What makes a better antibody against an LprI family protein

The site on this lysozyme inhibitor LprI family protein, from Pleomorphomonadaceae, poses a mixed chemical problem. An antibody Fv must accommodate both a loop rich in aspartates and a helical face of small and greasy side chains, flanked by charges. Every structure and binding outcome here is a computer prediction, and none has been measured.

Target sequence: MTVCRRVVFSVLALTMATLSPAAGRAADPSFDCDRPKGEIETLICGDDELAALDVELAKAFAGALARSAANNVQDLRSSQDDWVKARNACRQADDKRGCAIDAYRKRLGEI

Starting antibody: VH: DVQLQESGPGLVKPSQSLSLTCSVTGYSKPRRSSWSWIRQFPGNKLEWMGYISHSGSTSFNPSLKSRFSITRDTSKNQFFLKLNSVTTEDTATYYCTRNFGHVSAFHFWGQGTSVTVSS VL: DIQLTQTTSSLSASLGDRVTISCRASQDVGVDLNWYQQKPDGTVKLLIYYAYLLKSGVPSRFTASGSGRDYSLAISNLEQEDIATYFCQQSDDSLTTFGGGTKLEIK

Computed backbone of the complex, before any changes:
């Protein structure tokens, strides 16, 4: 009976509509945007995609710390400090936003 | 530095409404910030009450049902709590906080204001 | 609702000691767990966010660890200023909740 298939599709459509993103969930980055440390942090604070990437990376780095043996934790923290410096060097790029997006996506692949 | 200060009445009678103000200073530019109200009951239990986002969207703890609202005055950098129909169970210290990092990590807290609900 | 249990309500230690404060989640919250310090005067500060990340300005003698649903805050080289109540908080669910707190006393 073709009528039953139409009812099933209607139920699925209602279910998909309930998955819309909740309003007011725009992210801050993981750092304090009232005191950004330089031009690239200021850029991140004004950009939804960069702010979301920053949160994703902060969570990924926390997960990497959780998986690391005690003797490797300091090396991981030092490499993250070095990465932050490399990200902030994007202030010298012609496309600062693209440079920062690329830095985040590359780092997410490495950790 | 961002600083938060709660203010309002310390004593409220049962069945009345509680209104509190959070005043924010040290705020250099509007940012994507979320602000929360948190209360601490006698016996030290902490309860998150709800938040308001930089866009004005709100989310509330279901335990408060429809009694609770948050509003803001962006021209004065103030946020407001209103809790209707209070009982002695609403006796607590009330904190306002600033959230960031997309999740409800409460990075800055006000000093807290004590509210007693009593006849 | 996600419950956080801090089974130790009070803990005594000496200056210079290392202590560990435990928090168990009723389900896995991943890295969405935070730690707070509440001083006796009622002031509250964030210490650790995303389970492992030290907030800027917090001494490095504060560290955090976790395994499964068990999370820990460790404080080494205890100082007088560490007299406080310590709370865990989960932010994995839209309804964030707190542990019951662990009061640290210096004997």
């Amino acid at each position: 009976m073709t009528v039953c298939r139409r009812v099933v599709f209607s139920v699925l459509a209602l279910t998909m509509a309930t998955l819309s993103p909740a309003a007011g969930r725009a992210a801050d980055p993981s750092f304090d945007c009232d005191r950004p440390k330089g031009e690239i942090e200021t850029l991140i604070c004004g950009d939804d995609e960069l702010a979301a990437l920053d949160v994703e990376l902060a969570k990924a780095f926390a997960g990497a710390l959780a998986r690391s043996a005690a003797n490797n934790v300091q090396d991981l923290r030092s490499s993250q400090d070095d990465w932050v410096k490399a990200r902030n060097a994007c202030r010298q790029a012609d496309d600062k936003r693209g440079c920062a997006i690329d830095a985040y996506r590359k780092r997410l692949g490495e950790i | 530095d961002v600083q938060l200060q709660e203010s309002g009445p310390g004593l409220v009678k049962p069945s009345q409404s509680l209104s509190l103000t959070c005043s924010v200073t040290g705020y250099s530019k509007p940012r994507r910030s979320s602000w929360s109200w948190i209360r601490q009951f006698p016996g030290n239990k902490l309860e998150w009450m709800g938040y308001i986002s930089h866009s004005g969207s709100t989310s509330f703890n279901p335990s408060l049902k429809s009694r609770f609202s948050i509003t803001r005055d962006t021209s004065k950098n103030q946020f407001f709590l209103k809790l209707n129909s209070v009982t002695t169970e609403d006796t607590a210290t009330y904190y306002c906080t600033r959230n960031f990092g997309h999740v409800s990590a409460f990075h800055f807290w006000g000093q807290g204001t004590s509210v007693t609900v009593s006849s | 609702d996600i419950q956080l249990t801090q089974t130790t309500s009070s803990l005594s230690a000496s200056l210079g000691d290392r202590v560990t404060i435990s928090c168990r989640a009723s389900q896995d919250v991943g890295v969405d767990l935070n730690w707070y310090q509440q001083k006796p005067d009622g002031t509250v500060k964030l210490l650790i966010y995303y389970a492992y990340l030290l907030k800027s300005g917090v001494p490095s003698r504060f560290t955090a660890s976790g395994s499964g649903r068990d999370y820990s805050l460790a404080i080494s080289n205890l100082e007088q200023e560490d007299i406080a109540t310590y709370f865990c908080q989960q932010s994995d669910d839209s309804l964030t909740t707190f542990g019951g707190g662990t009061k640290l006393e210096i004997k």

Numbering runs sequentially along each chain rather than following an antibody scheme. Each mutant is compared with the parent, the best design up to that point.

1. Heavy-chain Ser33 grazes target Asp28, and light-chain Asp32 forms a salt bridge with target Lys59. Is heavy-chain Ser33Tyr/light-chain Asp32Pro predicted to damage binding? It is, severely. No reliable binding arrangement emerges. Proline cannot supply the charge and tyrosine may crowd the loop, so either swap could be responsible.

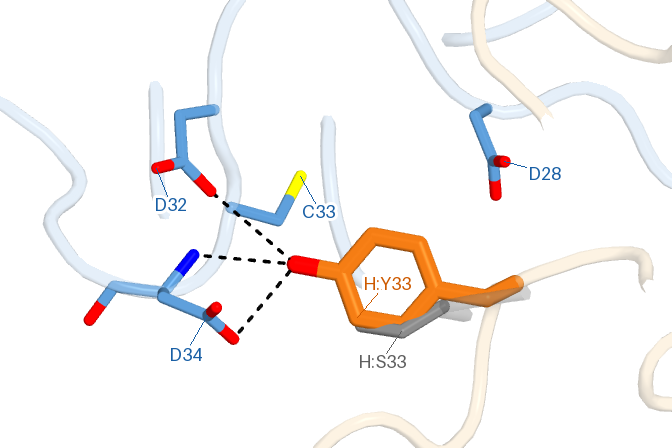
Heavy-chain Ser33Tyr near target Asp28 and Asp32, with the old side chain gray, the new one orange and target residues blue. Dashes in these pictures mark polar contacts in a single prediction; a bond that most other predictions lack is treated as absent in the text.

2. Heavy-chain Tyr27 rests against target Asp34, while light-chain Leu53 covers target Ala58, Phe61 and Ala62. Can heavy-chain Tyr27His/light-chain Leu53Pro be regarded as beneficial? No, it is predicted to be highly detrimental. The complex becomes uncertain. Proline plausibly distorts CDR-L2 and uncovers a hydrophobic patch, though histidine may contribute.

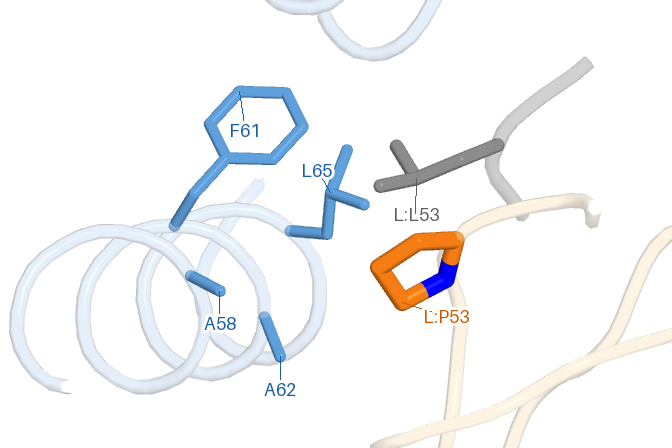
Light-chain Leu53Pro beside target Ala58, Phe61 and Ala62.

3. In CDR-H2, heavy-chain His54 brushes target Ala26, and Ser55 has no lasting contact. Before heavy-chain His54Tyr/Ser55Asp goes on an order sheet, does it hurt predicted binding? No, it helps, and this mutant becomes the parent. The antibody repositions, and Tyr54 lies against target Arg25, perhaps because an aromatic face suits arginine. Asp55 stays unengaged, but an indirect contribution remains possible.

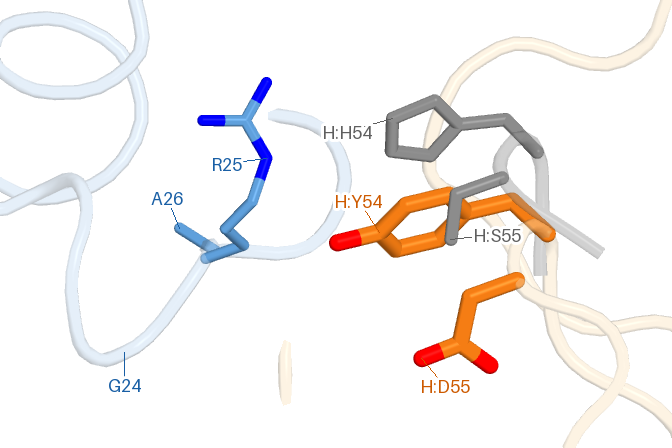
Heavy-chain His54Tyr/Ser55Asp near target Gly24, Arg25 and Ala26.

4. Heavy-chain Arg32 contacts target Ala27 and pairs with Asp48, while heavy-chain Arg98 pairs with target Asp28 and Asp34. Does heavy-chain Arg32Trp/Arg98Asn damage modelled binding? It does, greatly. The antibody cannot be placed with confidence. Removing so much positive charge opposite an acidic surface is a likely cause.

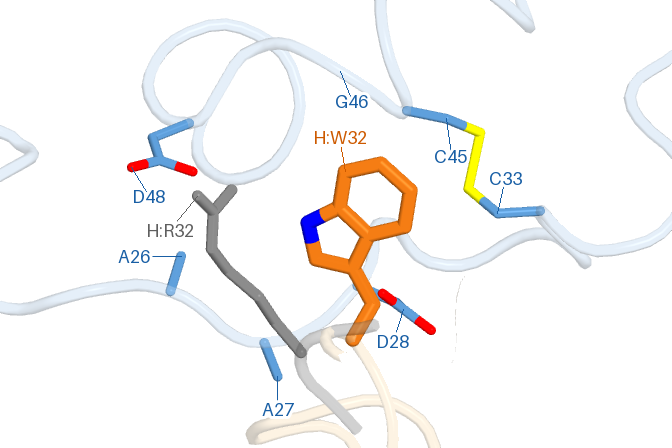
Heavy-chain Arg32Trp, laid onto the parent's pose, near target Ala27, Asp28 and Asp48.

5. Heavy-chain Arg98 has those same salt bridges, and light-chain Tyr50 leans on target Ala58 and Lys59. Is heavy-chain Arg98Tyr/light-chain Tyr50Leu beneficial? No, its predicted effect is inconsequential, and the parent stays. Tyr98 disengages, Leu50 keeps the helix contacts, and the repositioned heavy-chain Arg32 reaches target Ala26. Arg98 thus seems dispensable here, which casts suspicion on the Arg32 swap in mutant 4.

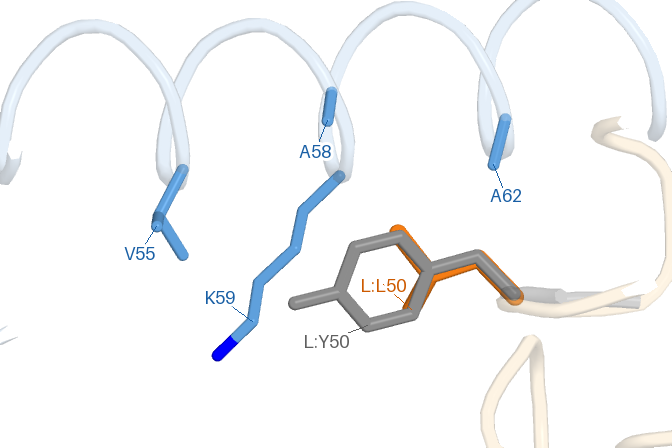
Light-chain Tyr50Leu beside target Ala58 and Lys59.

6. Heavy-chain Phe108 sits against target Asp32, and light-chain Leu53 against target Ala58, Phe61 and Ala62. Would heavy-chain Phe108Leu/light-chain Leu53Gly hurt binding? Yes, predicted binding suffers badly. No dependable complex forms in the model. Glycine offers the hydrophobic patch no side chain, echoing mutant 2, although shrinking Phe108 could also matter.

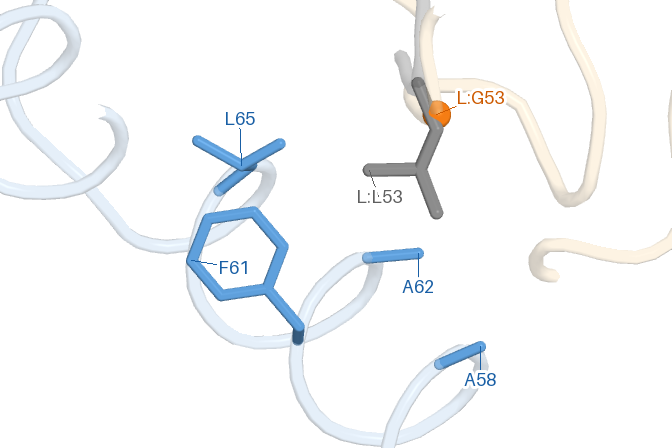
Light-chain Leu53Gly beside target Ala58, Phe61 and Ala62.

7. Heavy-chain His102 skims target Val55, and light-chain Tyr50 meets target Ala58 and Lys59. Is heavy-chain His102Tyr/light-chain Tyr50Val expected to damage binding? It is, and by a wide margin. The binding geometry is left unresolved. Valine may lack the reach of tyrosine or leucine, or the larger ring in CDR-H3 may not fit.

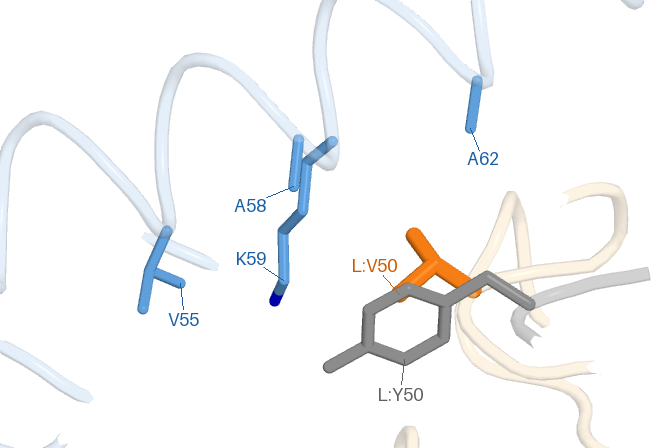
Light-chain Tyr50Val near target Val55, Ala58 and Lys59.

8. Neither heavy-chain Val103 nor light-chain Lys55 holds a steady contact with the target. Can heavy-chain Val103Thr/light-chain Lys55Trp be considered beneficial? Yes, the predicted gain is large, making this the new parent. Trp55 settles against target Phe31 and Asp32, while Thr103 remains unengaged. As the antibody moves, heavy-chain Arg31 and Arg32 reach target Cys33 and Ala26, respectively, and light-chain Ser56 loses its hydrogen bond to target Lys37. The broad indole covering the loop is a likely, though not isolated, explanation.

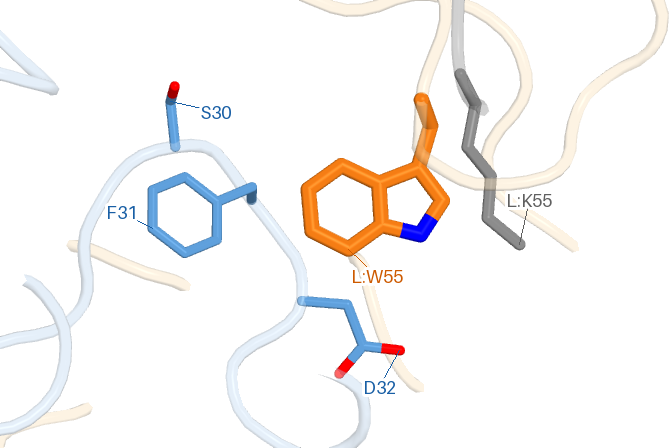
Light-chain Lys55Trp beside target Ser30, Phe31 and Asp32.

9. Light-chain Tyr50 and Leu53 together cover target Ala58, Lys59, Phe61 and Ala62. Before light-chain Tyr50Ile/Leu53Phe is ordered, does it hurt predicted binding? Yes, binding suffers. Phe53 keeps leucine's partners, but Ile50 loses target Ala58. Heavy-chain Arg31 also lets go of target Cys33 and the backbone of Ala27 and Cys45. Altered shapes on the helix may tilt the whole antibody.

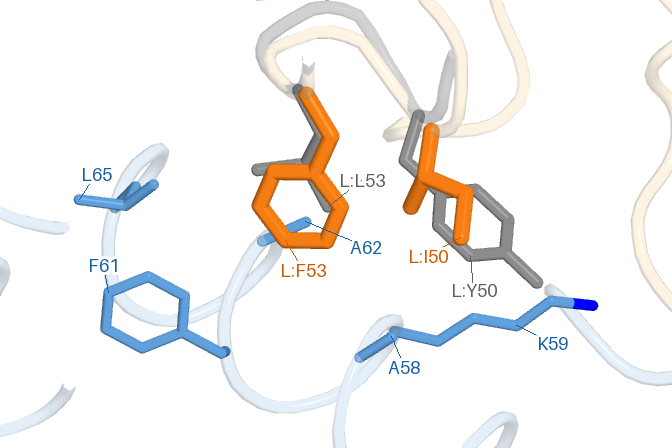
Light-chain Tyr50Ile/Leu53Phe near target Ala58, Lys59, Phe61 and Ala62, with the parent laid onto the new pose.

10. Heavy-chain Arg31 lies against target Ala26 and Cys33, hydrogen-bonds to the backbone of Ala27 and Cys45, and pairs with Asp28. Light-chain Ser56 grazes target Phe31 and Asp32. Does heavy-chain Arg31Tyr/light-chain Ser56Leu damage binding? It does; the predicted loss is large. Tyr31 disengages, Leu56 only brushes target Lys37, and light-chain Trp55 leaves the loop. Heavy-chain Arg32 picks up the target Cys45 backbone, apparently too little compensation. Tyrosine probably cannot replace arginine's charge and hydrogen-bond donors, though Leu56 may be what displaces Trp55.

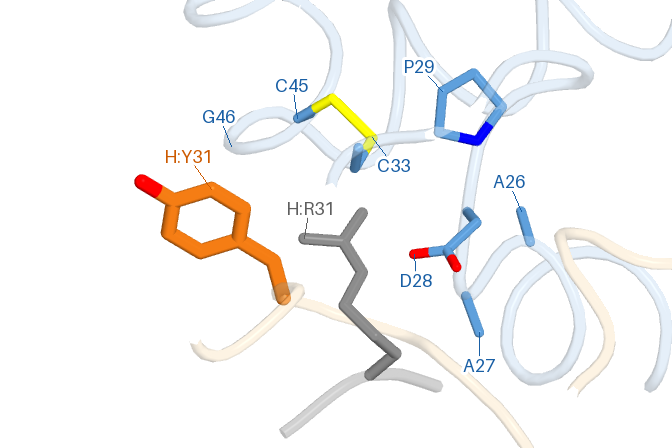
Heavy-chain Arg31Tyr near target Ala27, Asp28, Cys33 and Cys45.

11. Heavy-chain Pro30 lightly contacts target Gly24, Arg25 and Ala26, and heavy-chain Asp55 has no stable partner. Is heavy-chain Pro30Ser/Asp55Glu beneficial? Yes, predicted binding improves, and both swaps pass into the parent. Their own contacts stay much the same, but the antibody resettles and heavy-chain Arg98 regains a salt bridge with target Asp28. A more flexible CDR-H1 might help; the local contacts do not explain the gain.

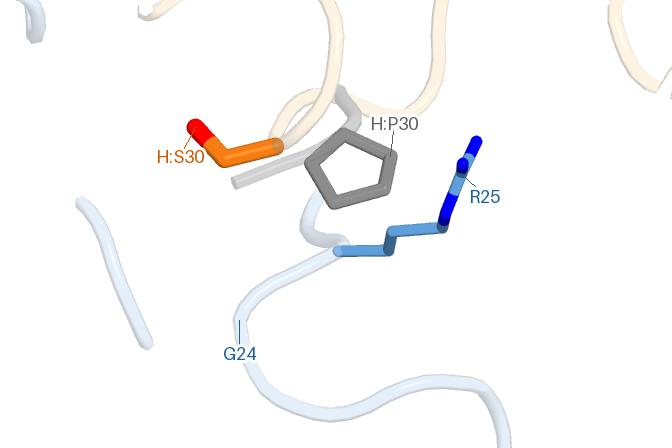
Heavy-chain Pro30Ser near target Gly24 and Arg25.

12. Heavy-chain Ser33 now has no steady contact. Light-chain Tyr52 spans target Ala62, Leu65 and Ala66, with a backbone hydrogen bond to Arg77. Would heavy-chain Ser33Pro/light-chain Tyr52Leu hurt binding? Yes, modelled binding declines. Pro33 stays unengaged, and Leu52 loses only target Ala62. Heavy-chain Ser28 and Lys29 gain hydrogen bonds to target Asp34, but heavy-chain Arg31 loses target Ala26, Ala27 and Asp28. Proline may reshape CDR-H1, or leucine may cover too little helix.

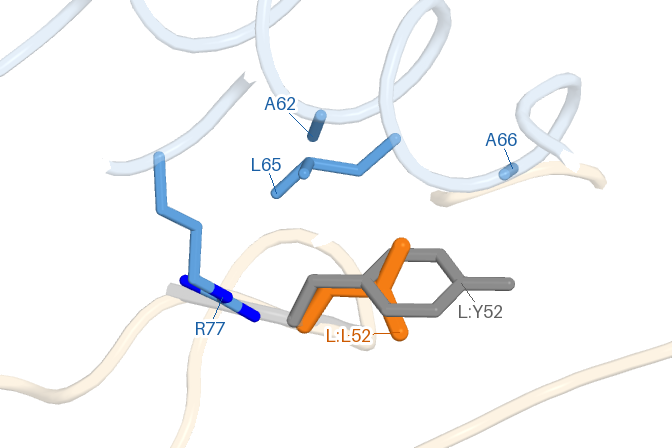
Light-chain Tyr52Leu beside target Ala62, Leu65, Ala66 and Arg77.

13. Heavy-chain Tyr27 rests on target Asp34, and heavy-chain Tyr54 now just grazes target Arg25. Is heavy-chain Tyr27Arg/Tyr54Met predicted to damage binding? It is, heavily. Arg27 hardly reaches Asp34 despite their opposite charges, and Met54 disengages. Heavy-chain Ser28, Lys29 and Ser30 gain hydrogen bonds, while Arg31 again loses target Ala26, Ala27 and Asp28. Tyr27 may help hold CDR-H1 in shape, consistent with mutant 2.

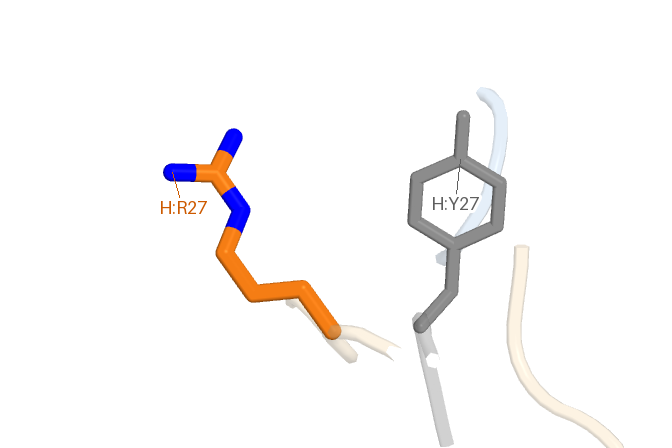
Heavy-chain Tyr27Arg, with the parent laid onto the new pose and no target residue close enough to draw.

14. Heavy-chain Ser53 has no lasting contact, while light-chain Trp55 covers target Phe31 and Asp32. Can heavy-chain Ser53Asp/light-chain Trp55Tyr be regarded as beneficial? No, it is predicted to be very detrimental. Neither new residue engages, and light-chain Tyr49 loses its hydrogen bond to the target Ser30 backbone. The smaller ring may fall short, though added negative charge could also be unwelcome.

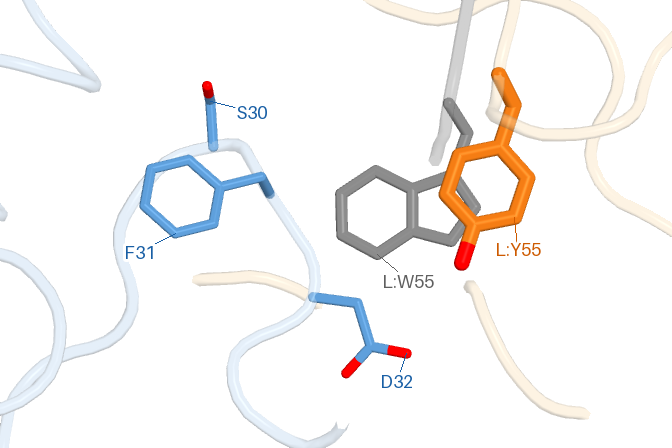
Light-chain Trp55Tyr near target Ser30, Phe31 and Asp32.

15. Heavy-chain His107 holds no steady contact, and light-chain Trp55 still covers target Phe31 and Asp32. Before ordering heavy-chain His107Pro/light-chain Trp55Tyr, should one expect it to hurt binding? Yes, predicted binding drops sharply. Pro107 is unengaged, and Tyr55 merely skims target Asp32. Heavy-chain His102 gains target Val55, but light-chain Val31 and Asp32 release target Lys59, and light-chain Tyr49 again loses target Ser30. Similar losses with different partner swaps implicate Trp55Tyr, without proving it.

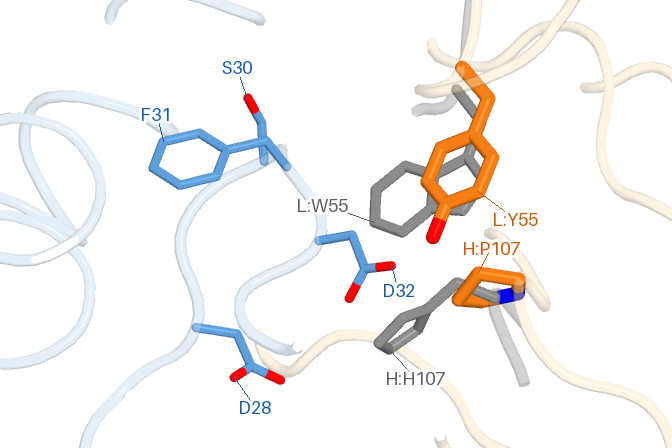
Light-chain Trp55Tyr/heavy-chain His107Pro near target Asp28, Ser30, Phe31 and Asp32.

The best design is mutant 11, predicted to bind far better than the start, with a confidently modelled interface. It carries heavy-chain Pro30Ser/His54Tyr/Ser55Glu/Val103Thr and light-chain Lys55Trp.

Final antibody: VH: DVQLQESGPGLVKPSQSLSLTCSVTGYSKSRRSSWSWIRQFPGNKLEWMGYISYEGSTSFNPSLKSRFSITRDTSKNQFFLKLNSVTTEDTATYYCTRNFGHTSAFHFWGQGTSVTVSS VL: DIQLTQTTSSLSASLGDRVTISCRASQDVGVDLNWYQQKPDGTVKLLIYYAYLLWSGVPSRFTASGSGRDYSLAISNLEQEDIATYFCQQSDDSLTTFGGGTKLEIK

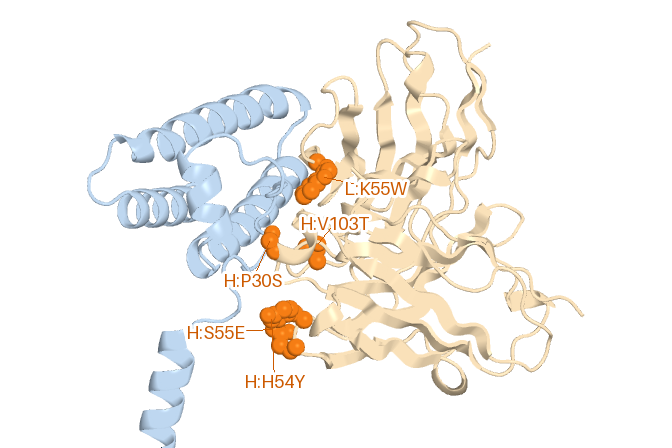
The whole final complex, with the target pale blue, the antibody pale orange and side chains that differ from the start as orange spheres.

Because the swaps come in pairs, this target's preferences remain inferences. At its acidic surface, the predictions favor arginine at heavy-chain 31, engaging target Asp28 and nearby backbone, and at heavy-chain 32, pairing with target Asp48. Heavy-chain Arg98 appears more negotiable. They also favor tyrosine at heavy-chain 27 and 54, and the broad ring of light-chain Trp55 over target Phe31 and Asp32.

Along the target helix, the predictions favor light-chain Leu53 on Ala58, Phe61 and Ala62, flanked by light-chain Tyr52 and a tyrosine, or possibly leucine, at light-chain 50. Light-chain Asp32 supplies the countercharge for target Lys59. They argue against proline or glycine at light-chain 53, beta-branched residues at light-chain 50, a smaller ring at light-chain 55, tyrosine or proline at heavy-chain 33, and changes that pull heavy-chain Arg31 off the target loop.